# Reading a minibinder interface on a cupin barrel

A tryptophan sits one residue from the end of the target chain, and side chains from a helix, loops and strands of the starting binder gather around it. The target is a bacterial Cupin 2 conserved barrel domain-containing protein, and its partner is a 65-residue minibinder.

Target sequence: MAKSRGWKVARIEDVPPMEDSFTKGWHSIRWYFGIKGFGVNAITREKGEWLTKEHDEIKTDHQELFIILEGKAKFTLDGKEVMAPAGAMIFAEPKVKRAADALDTPTTMLIIGAPTNKKYTSQSWT

Starting binder: SERRERIEEVAAKQFLAANGYDPDLVSPLQTFAKEVAPDRYEVAVINSDGDVAPFTADVTDEDVQ

Every structure here is a prediction, and every effect on binding is computed from those structures rather than measured. Each mutant is built on the template, meaning the best design so far. Mutations are always in the binder, and the tryptophan is target W125.

## The third strand and the target's tail

The first mutant combines D24N, E42I and D51S. D24, in the second helix, forms a salt bridge with target K59, while E42, in the second strand, grazes target F22. D51, in the third strand, pairs with target R30, hydrogen-bonds to target W31 and rests against target W125.

The combination likely disfavors complex formation strongly. No reliable pose emerges. Losing the salt bridges may contribute, but the three effects cannot be separated.

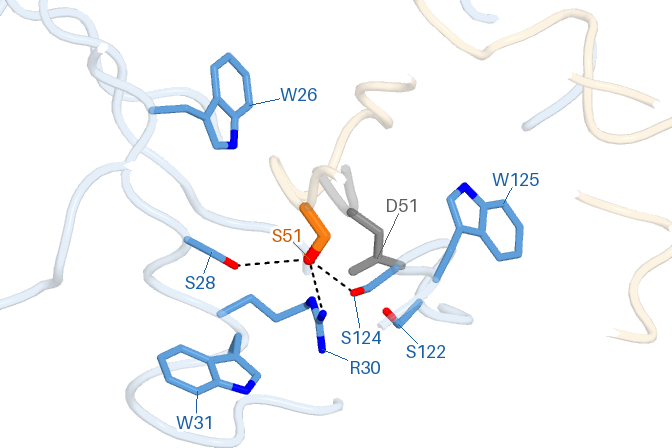
D51S is shown with the old side chain in gray, the new one in orange and target residues, including R30, W31 and W125, in blue. Throughout, dashed lines are the polar contacts of just the one model drawn; the text follows the consensus of the predictions, so the two can differ.

D51I changes only the aspartate that meets target R30, W31 and W125. According to the structural model, it greatly decreases binding. The binder cannot be placed with confidence, plausibly because isoleucine offers no hydrogen bonds to a partly polar site.

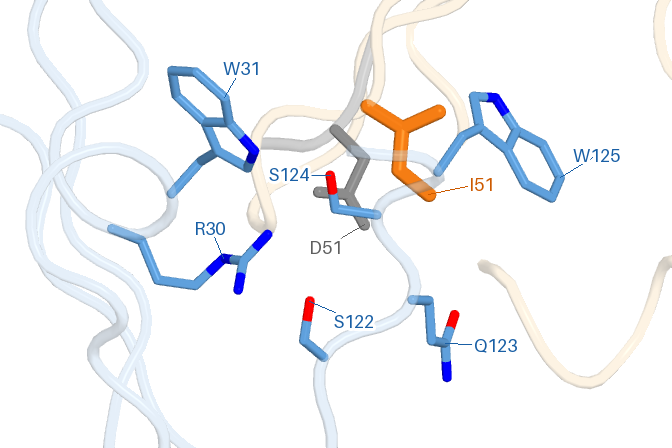
D51I appears beside target R30, W31 and W125.

Next come Y21K, S48T and D51Q. Y21, in a loop, lies against target W125. S48, in the loop before the third strand, hydrogen-bonds to target E57 and touches target T60 and H62, while D51 has its salt bridge to target R30.

The prediction for this trio: a better binder, which becomes the template. Q51 gives up target R30 and hydrogen-bonds to target T126 and the W125 backbone, as binder D49 takes over the salt bridge. K21 bonds to the backbone of target S124, and T48 keeps its bond to target E57 while adding packing. A fuller grip on the target's tail may explain the gain, though no single mutation can claim it.

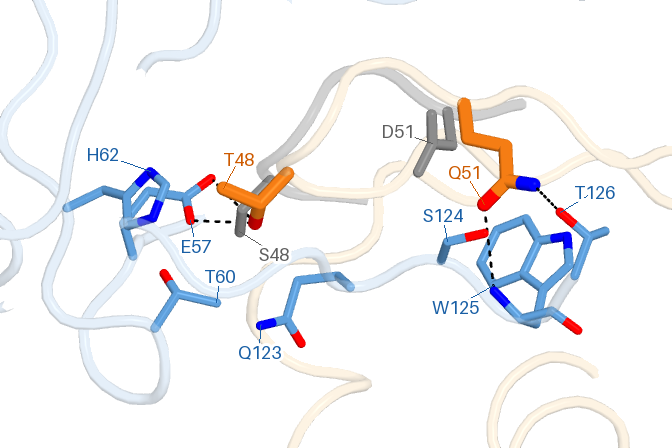
D51Q and S48T are shown with target E57, T60, H62 and Q123 through T126.

## The loops and their neighboring strands

L29M alters a loop residue just before the first strand that only brushes target H55 and W125. Bottom line on L29M: much poorer predicted binding, so this template keeps leucine. The mutant has no dependable pose, a result these sparse contacts do not explain.

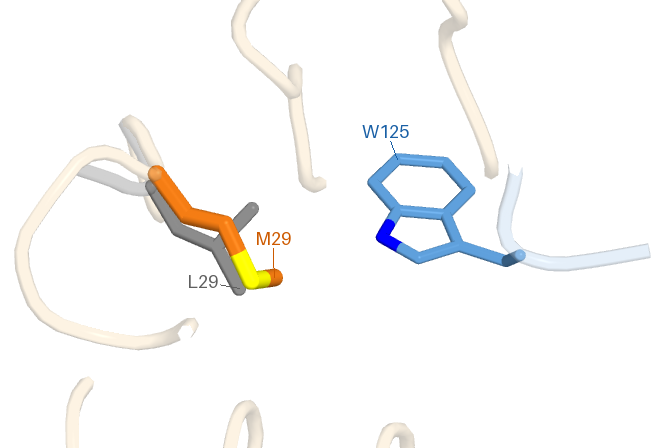
L29M is shown near target W125.

E42R, N47H and G50P arrive together. E42 skims target F22, and N47, ending the second strand, touches target W125 and bonds to the backbone of target Q123. G50 begins the third strand, hydrogen-bonding through its backbone to target W26 and S28.

Adding these mutations should make binding far weaker, and the model settles on no clear complex. Proline is a reasonable suspect, since it lacks an amide hydrogen and restricts the backbone, but it is not tested alone.

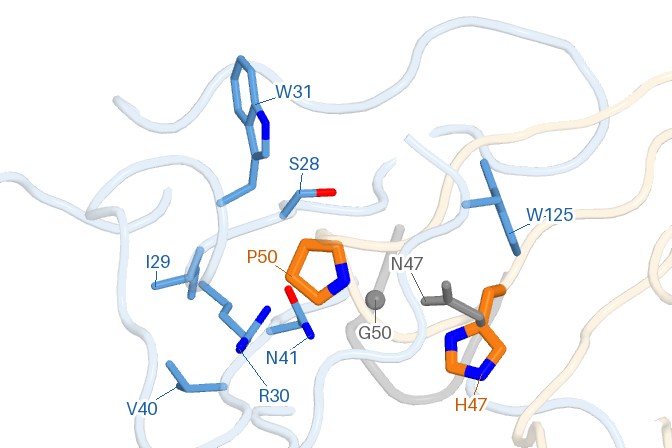
G50P and N47H are laid onto the template's pose, near target S28, R30, W31 and W125.

Another mutant carries P28I, F32M and V45I. P28, in the second helix, contacts target E57, K59 and T60. F32, in the first strand, nestles among target F22, W50 and K53, and V45, in the second, meets target W125.

Computationally, this binder compares very unfavorably with the template, and its placement is uncertain. All three replacements are nonpolar, which suggests that shape matters at one or more of these positions.

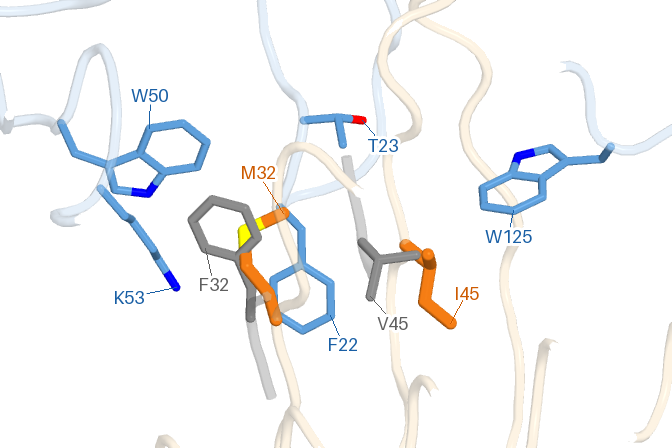
F32M and V45I are shown with target F22, T23, W50, K53 and W125.

D24Y, Q30S and D49L replace three polar residues. D24 touches target K59, and Q30, in the first strand, bonds to target T52 and the K53 backbone. Loop residue D49 pairs with target R30 and has hydrogen bonds that reach target Y120, S122 and the backbone of Q123 and S124.

This set likely disfavors complex formation by a wide margin. There is no trustworthy pose to inspect. Leucine cannot reproduce the carboxylate's polar network, although the other mutations may also cost something.

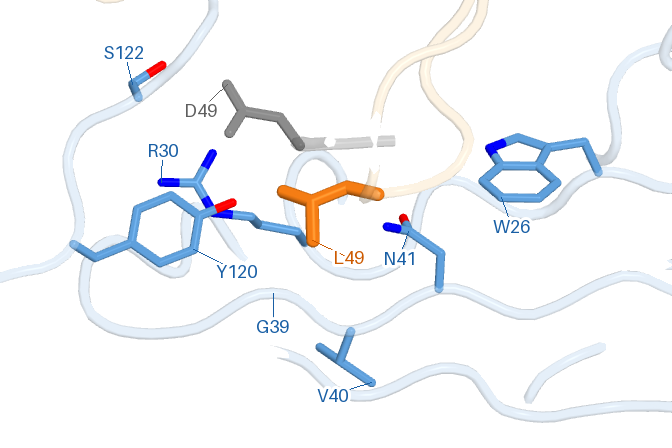
D49L is overlaid on the template's pose, among target R30, N41, Y120 and S122.

R4M, Q51D and V52I come next. R4, in the first helix, has no lasting target contact. Q51 engages target S124 through T126, and its neighbor V52 sits against target M18, T23 and W26.

According to the structural model, the trio sharply decreases binding and leaves the pose unresolved. Returning to aspartate may sacrifice glutamine's reach toward the tail, but this mutant does not isolate that effect.

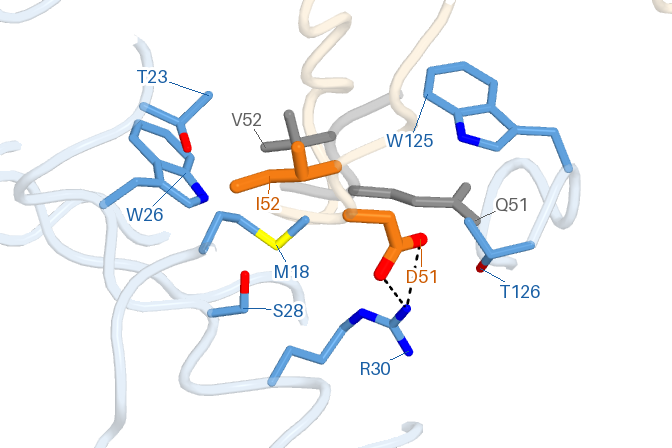
Q51D and V52I appear with target M18, W26, R30, W125 and T126.

## The target's short helix and the patch around W26

P28S, T48V and P54L form the next mutant. P28 lies against target E57, K59 and T60, while T48 bonds to target E57 and touches target T60 and H62. P54, in the third strand, has no consistent partner.

The computed verdict: a much better binder, and all three mutations enter the template. S28 hydrogen-bonds to the backbone of target D56, and L54 reaches target D20. V48 has no hydroxyl but fits against target E57, T60, H62 and Q123. Binder S27 and Q30 lose their bonds to target D56 and T52, respectively. New packing or freedom from two prolines may outweigh those losses.

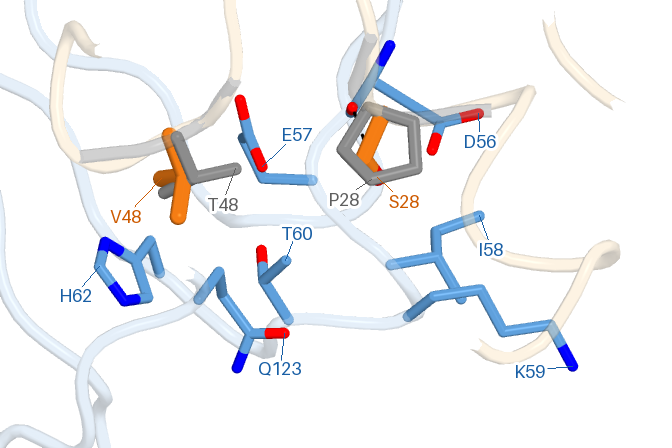
T48V and P28S are shown with target D56 through T60, H62 and Q123.

V52I, on its own, enlarges the side chain facing target M18, T23 and W26. Bottom line: predicted binding is about the same, and the template keeps valine. Isoleucine meets the same partners, so the patch seems to tolerate an extra carbon without rewarding it. This shifts suspicion for the earlier R4M, Q51D and V52I result toward Q51D, although the template has since changed.

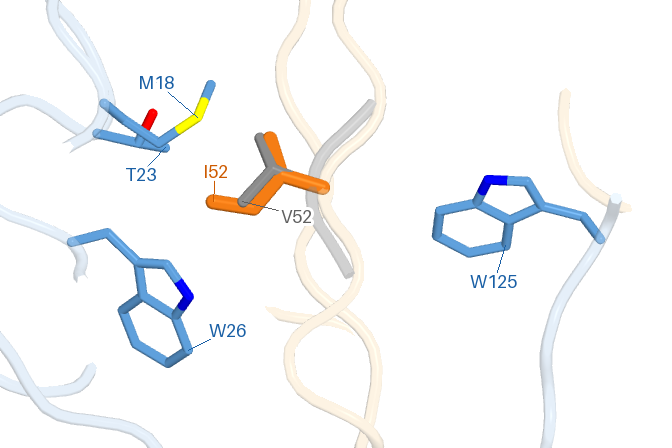
V52I is shown with target M18, T23, W26 and W125.

N19L, G50H and A53V follow. N19, in the first helix, and A53, in the third strand, both touch target W125, while the G50 backbone bonds to target W26 and S28.

Adding these mutations should weaken binding greatly, and no convincing complex is predicted. Crowding at position 50 or around target W125 could be responsible. Both histidine and proline at position 50 accompany large losses, consistent with a need for glycine's small size and flexibility.

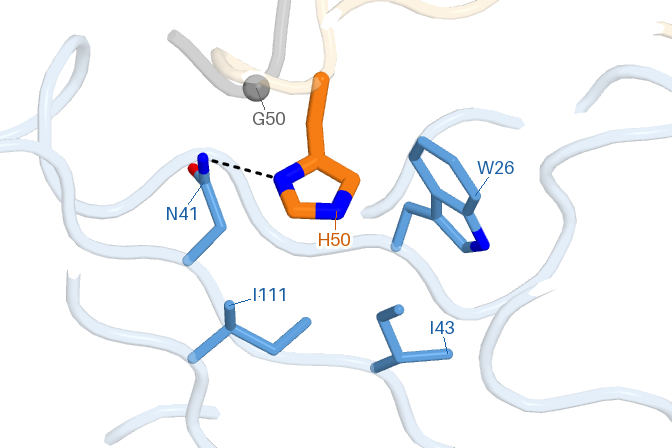
G50H appears among target W26, N41, I43 and I111.

## Around the binder's second helix

L29M now returns on the current template, where leucine still only grazes target H55 and W125. Computationally, the mutant binds favorably compared with the template and takes its place.

M29 itself makes equally little contact. Elsewhere, binder D22 gains a salt bridge to target K59, binder L25 settles against that lysine, and binder Q30 recovers its bond to target T52. The benefit may be indirect, but the contacts at position 29 do not explain the reversal. A mutation's predicted effect can depend on the sequence around it.

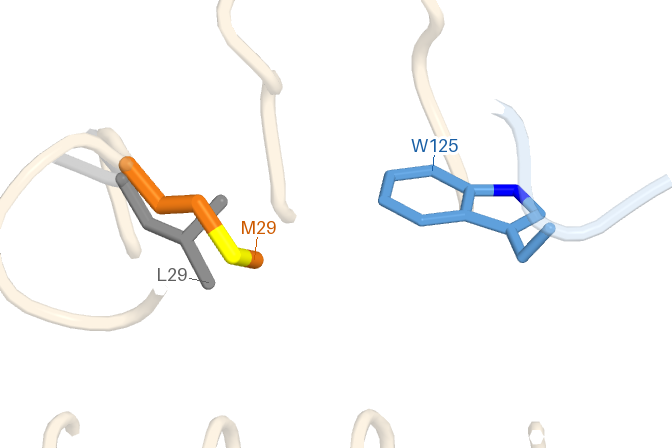
L29M is drawn beside target W125.

The next mutant has L25E and S27R in the second helix, along with N47R. L25 contacts target K59 and Q123, and S27 lightly touches target H55, D56 and K59. N47 bonds to the backbone of target Q123 and leans on target W125.

Together they likely disfavor complex formation strongly. R27 gains a salt bridge to target D56, but E25 and R47 both lose target Q123. Binder N19 and I46 also lose their packing against target W125 and W50, respectively. The new charge pair apparently cannot make up for these disruptions.

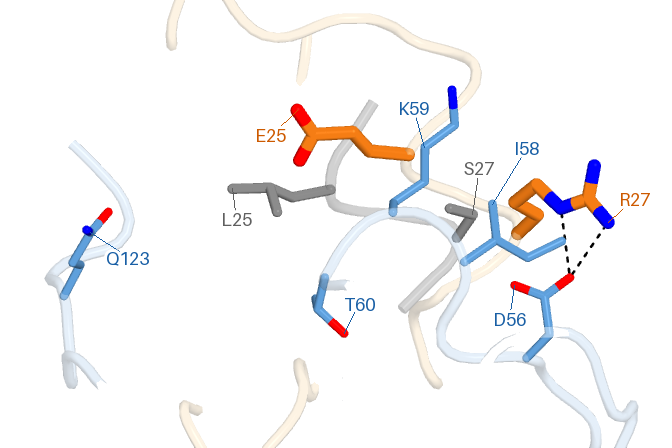
S27R and L25E are shown with target D56, I58, K59, T60 and Q123.

## The hairpin between the second and third strands

F15V, D49E and Q51I all alter contacts with the tail. F15, in the first helix, rests on target W125. D49 bonds to target Y120, S122 and nearby backbone, and Q51 bonds to target S124, T126 and the W125 backbone.

According to the structural model, binding falls steeply, with no credible pose. Each mutation could contribute: valine removes an aromatic ring, glutamate moves the charge outward, and isoleucine removes side-chain hydrogen bonding.

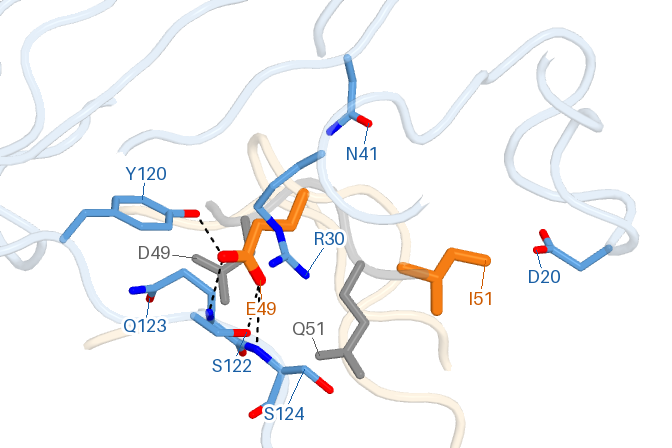
D49E and Q51I appear with target R30, N41, Y120 and S122 through S124.

S28D, Q51D and L54N are combined next. S28 bonds to the backbone of target D56, Q51 holds the target's tail, and L54 touches target D20.

The prediction here: a far worse binder, whose position on the target is unclear. An aspartate near target D56 and E57 may be repelled, and shortening residue 51 may loosen the tail.

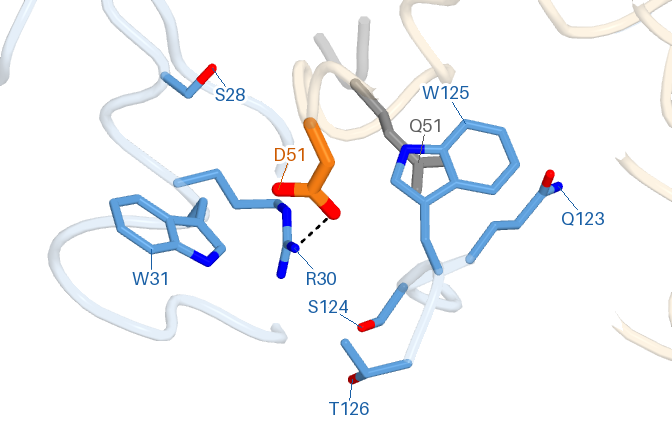
Q51D is shown near target R30, W31 and Q123 through T126.

Q51D also appears with K34E and V48S. K34, in the first strand, lies against target F22. V48 contacts target E57, T60, H62 and Q123, and Q51 bonds along target S124 through T126.

Bottom line on this set: much poorer modelled binding. E34 still touches target F22, and S48 bonds to target E57 and T60. D51 regains the salt bridge to target R30 but lacks glutamine's bonds to the tail. Every mutant that restores this aspartate fares badly, suggesting that those bonds matter more, though Q51D is never tested alone.

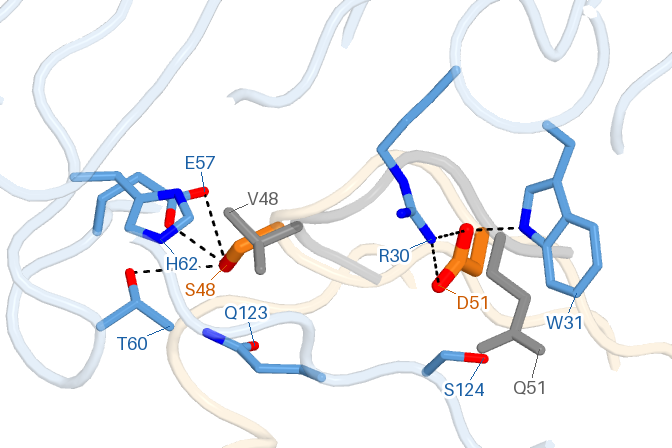
Q51D and V48S are shown with target R30, W31, E57, T60 and H62.

N19A, N47I and D49Q alter a related set of contacts. Both asparagines touch target W125, N47 bonds to the backbone of target Q123, and D49 bonds to target N41, Y120 and S122 through S124.

Adding these mutations should make binding much weaker. A19 scarcely reaches target W125, while I47 keeps that contact but loses its hydrogen bond. Q49 touches target H62 and Y120, with only a backbone bond to the latter in place of the old network. The loss of these polar contacts is a plausible cause.

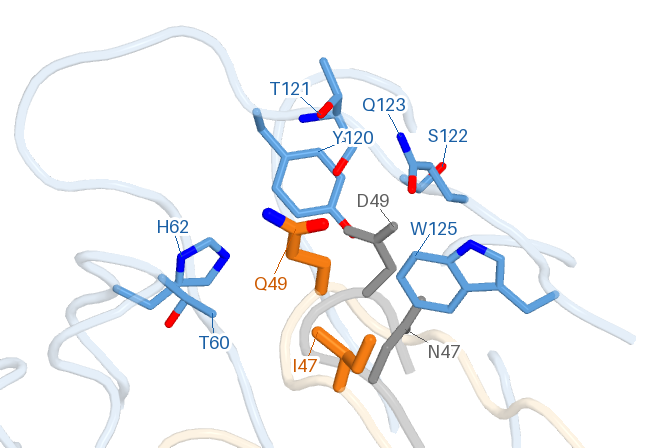
D49Q and N47I appear with target H62, Y120, S122, Q123 and W125.

## The interface as a whole

The best design carries Y21K, P28S, L29M, S48V, D51Q and P54L relative to the start. It is predicted to bind far better, with a confidently modelled interface.

Final binder: SERRERIEEVAAKQFLAANGKDPDLVSSMQTFAKEVAPDRYEVAVINVDGQVALFTADVTDEDVQ

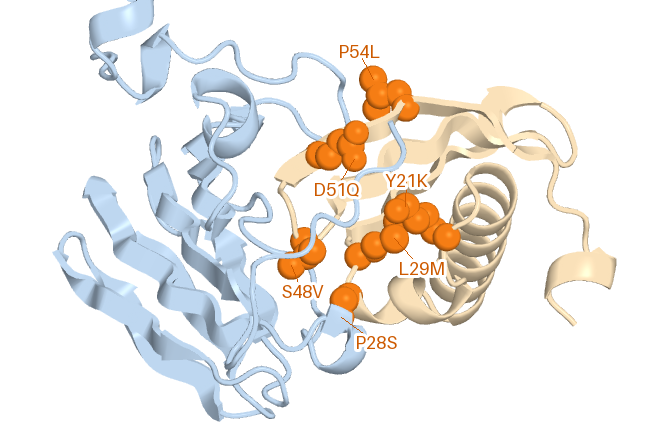
The final complex shows the target in pale blue and the binder in pale orange, with side chains that differ from the start as orange spheres.

The predictions favor a hairpin with aspartate at binder position 49 and glutamine at 51 to hydrogen-bond along the target's tail, glycine between them, and asparagine at 47. Binder F15, N19, V45 and A53 help enclose target W125. Aromatic F32 and aliphatic I46 and V52 of the binder cover the patch formed by target F22, W26 and W50, with isoleucine also tolerated at 52. Near target D56 through H62, the favored design has serine at 28 and valine at 48, and methionine at 29 helps only in the later template.

The predictions disfavor isoleucine at 51. Less directly, because the evidence comes from combined mutations, they also argue against restoring aspartate there, replacing binder N47, D49 or G50, reshaping the packing around target W125, and gaining a salt bridge at the expense of hydrogen bonds to the tail.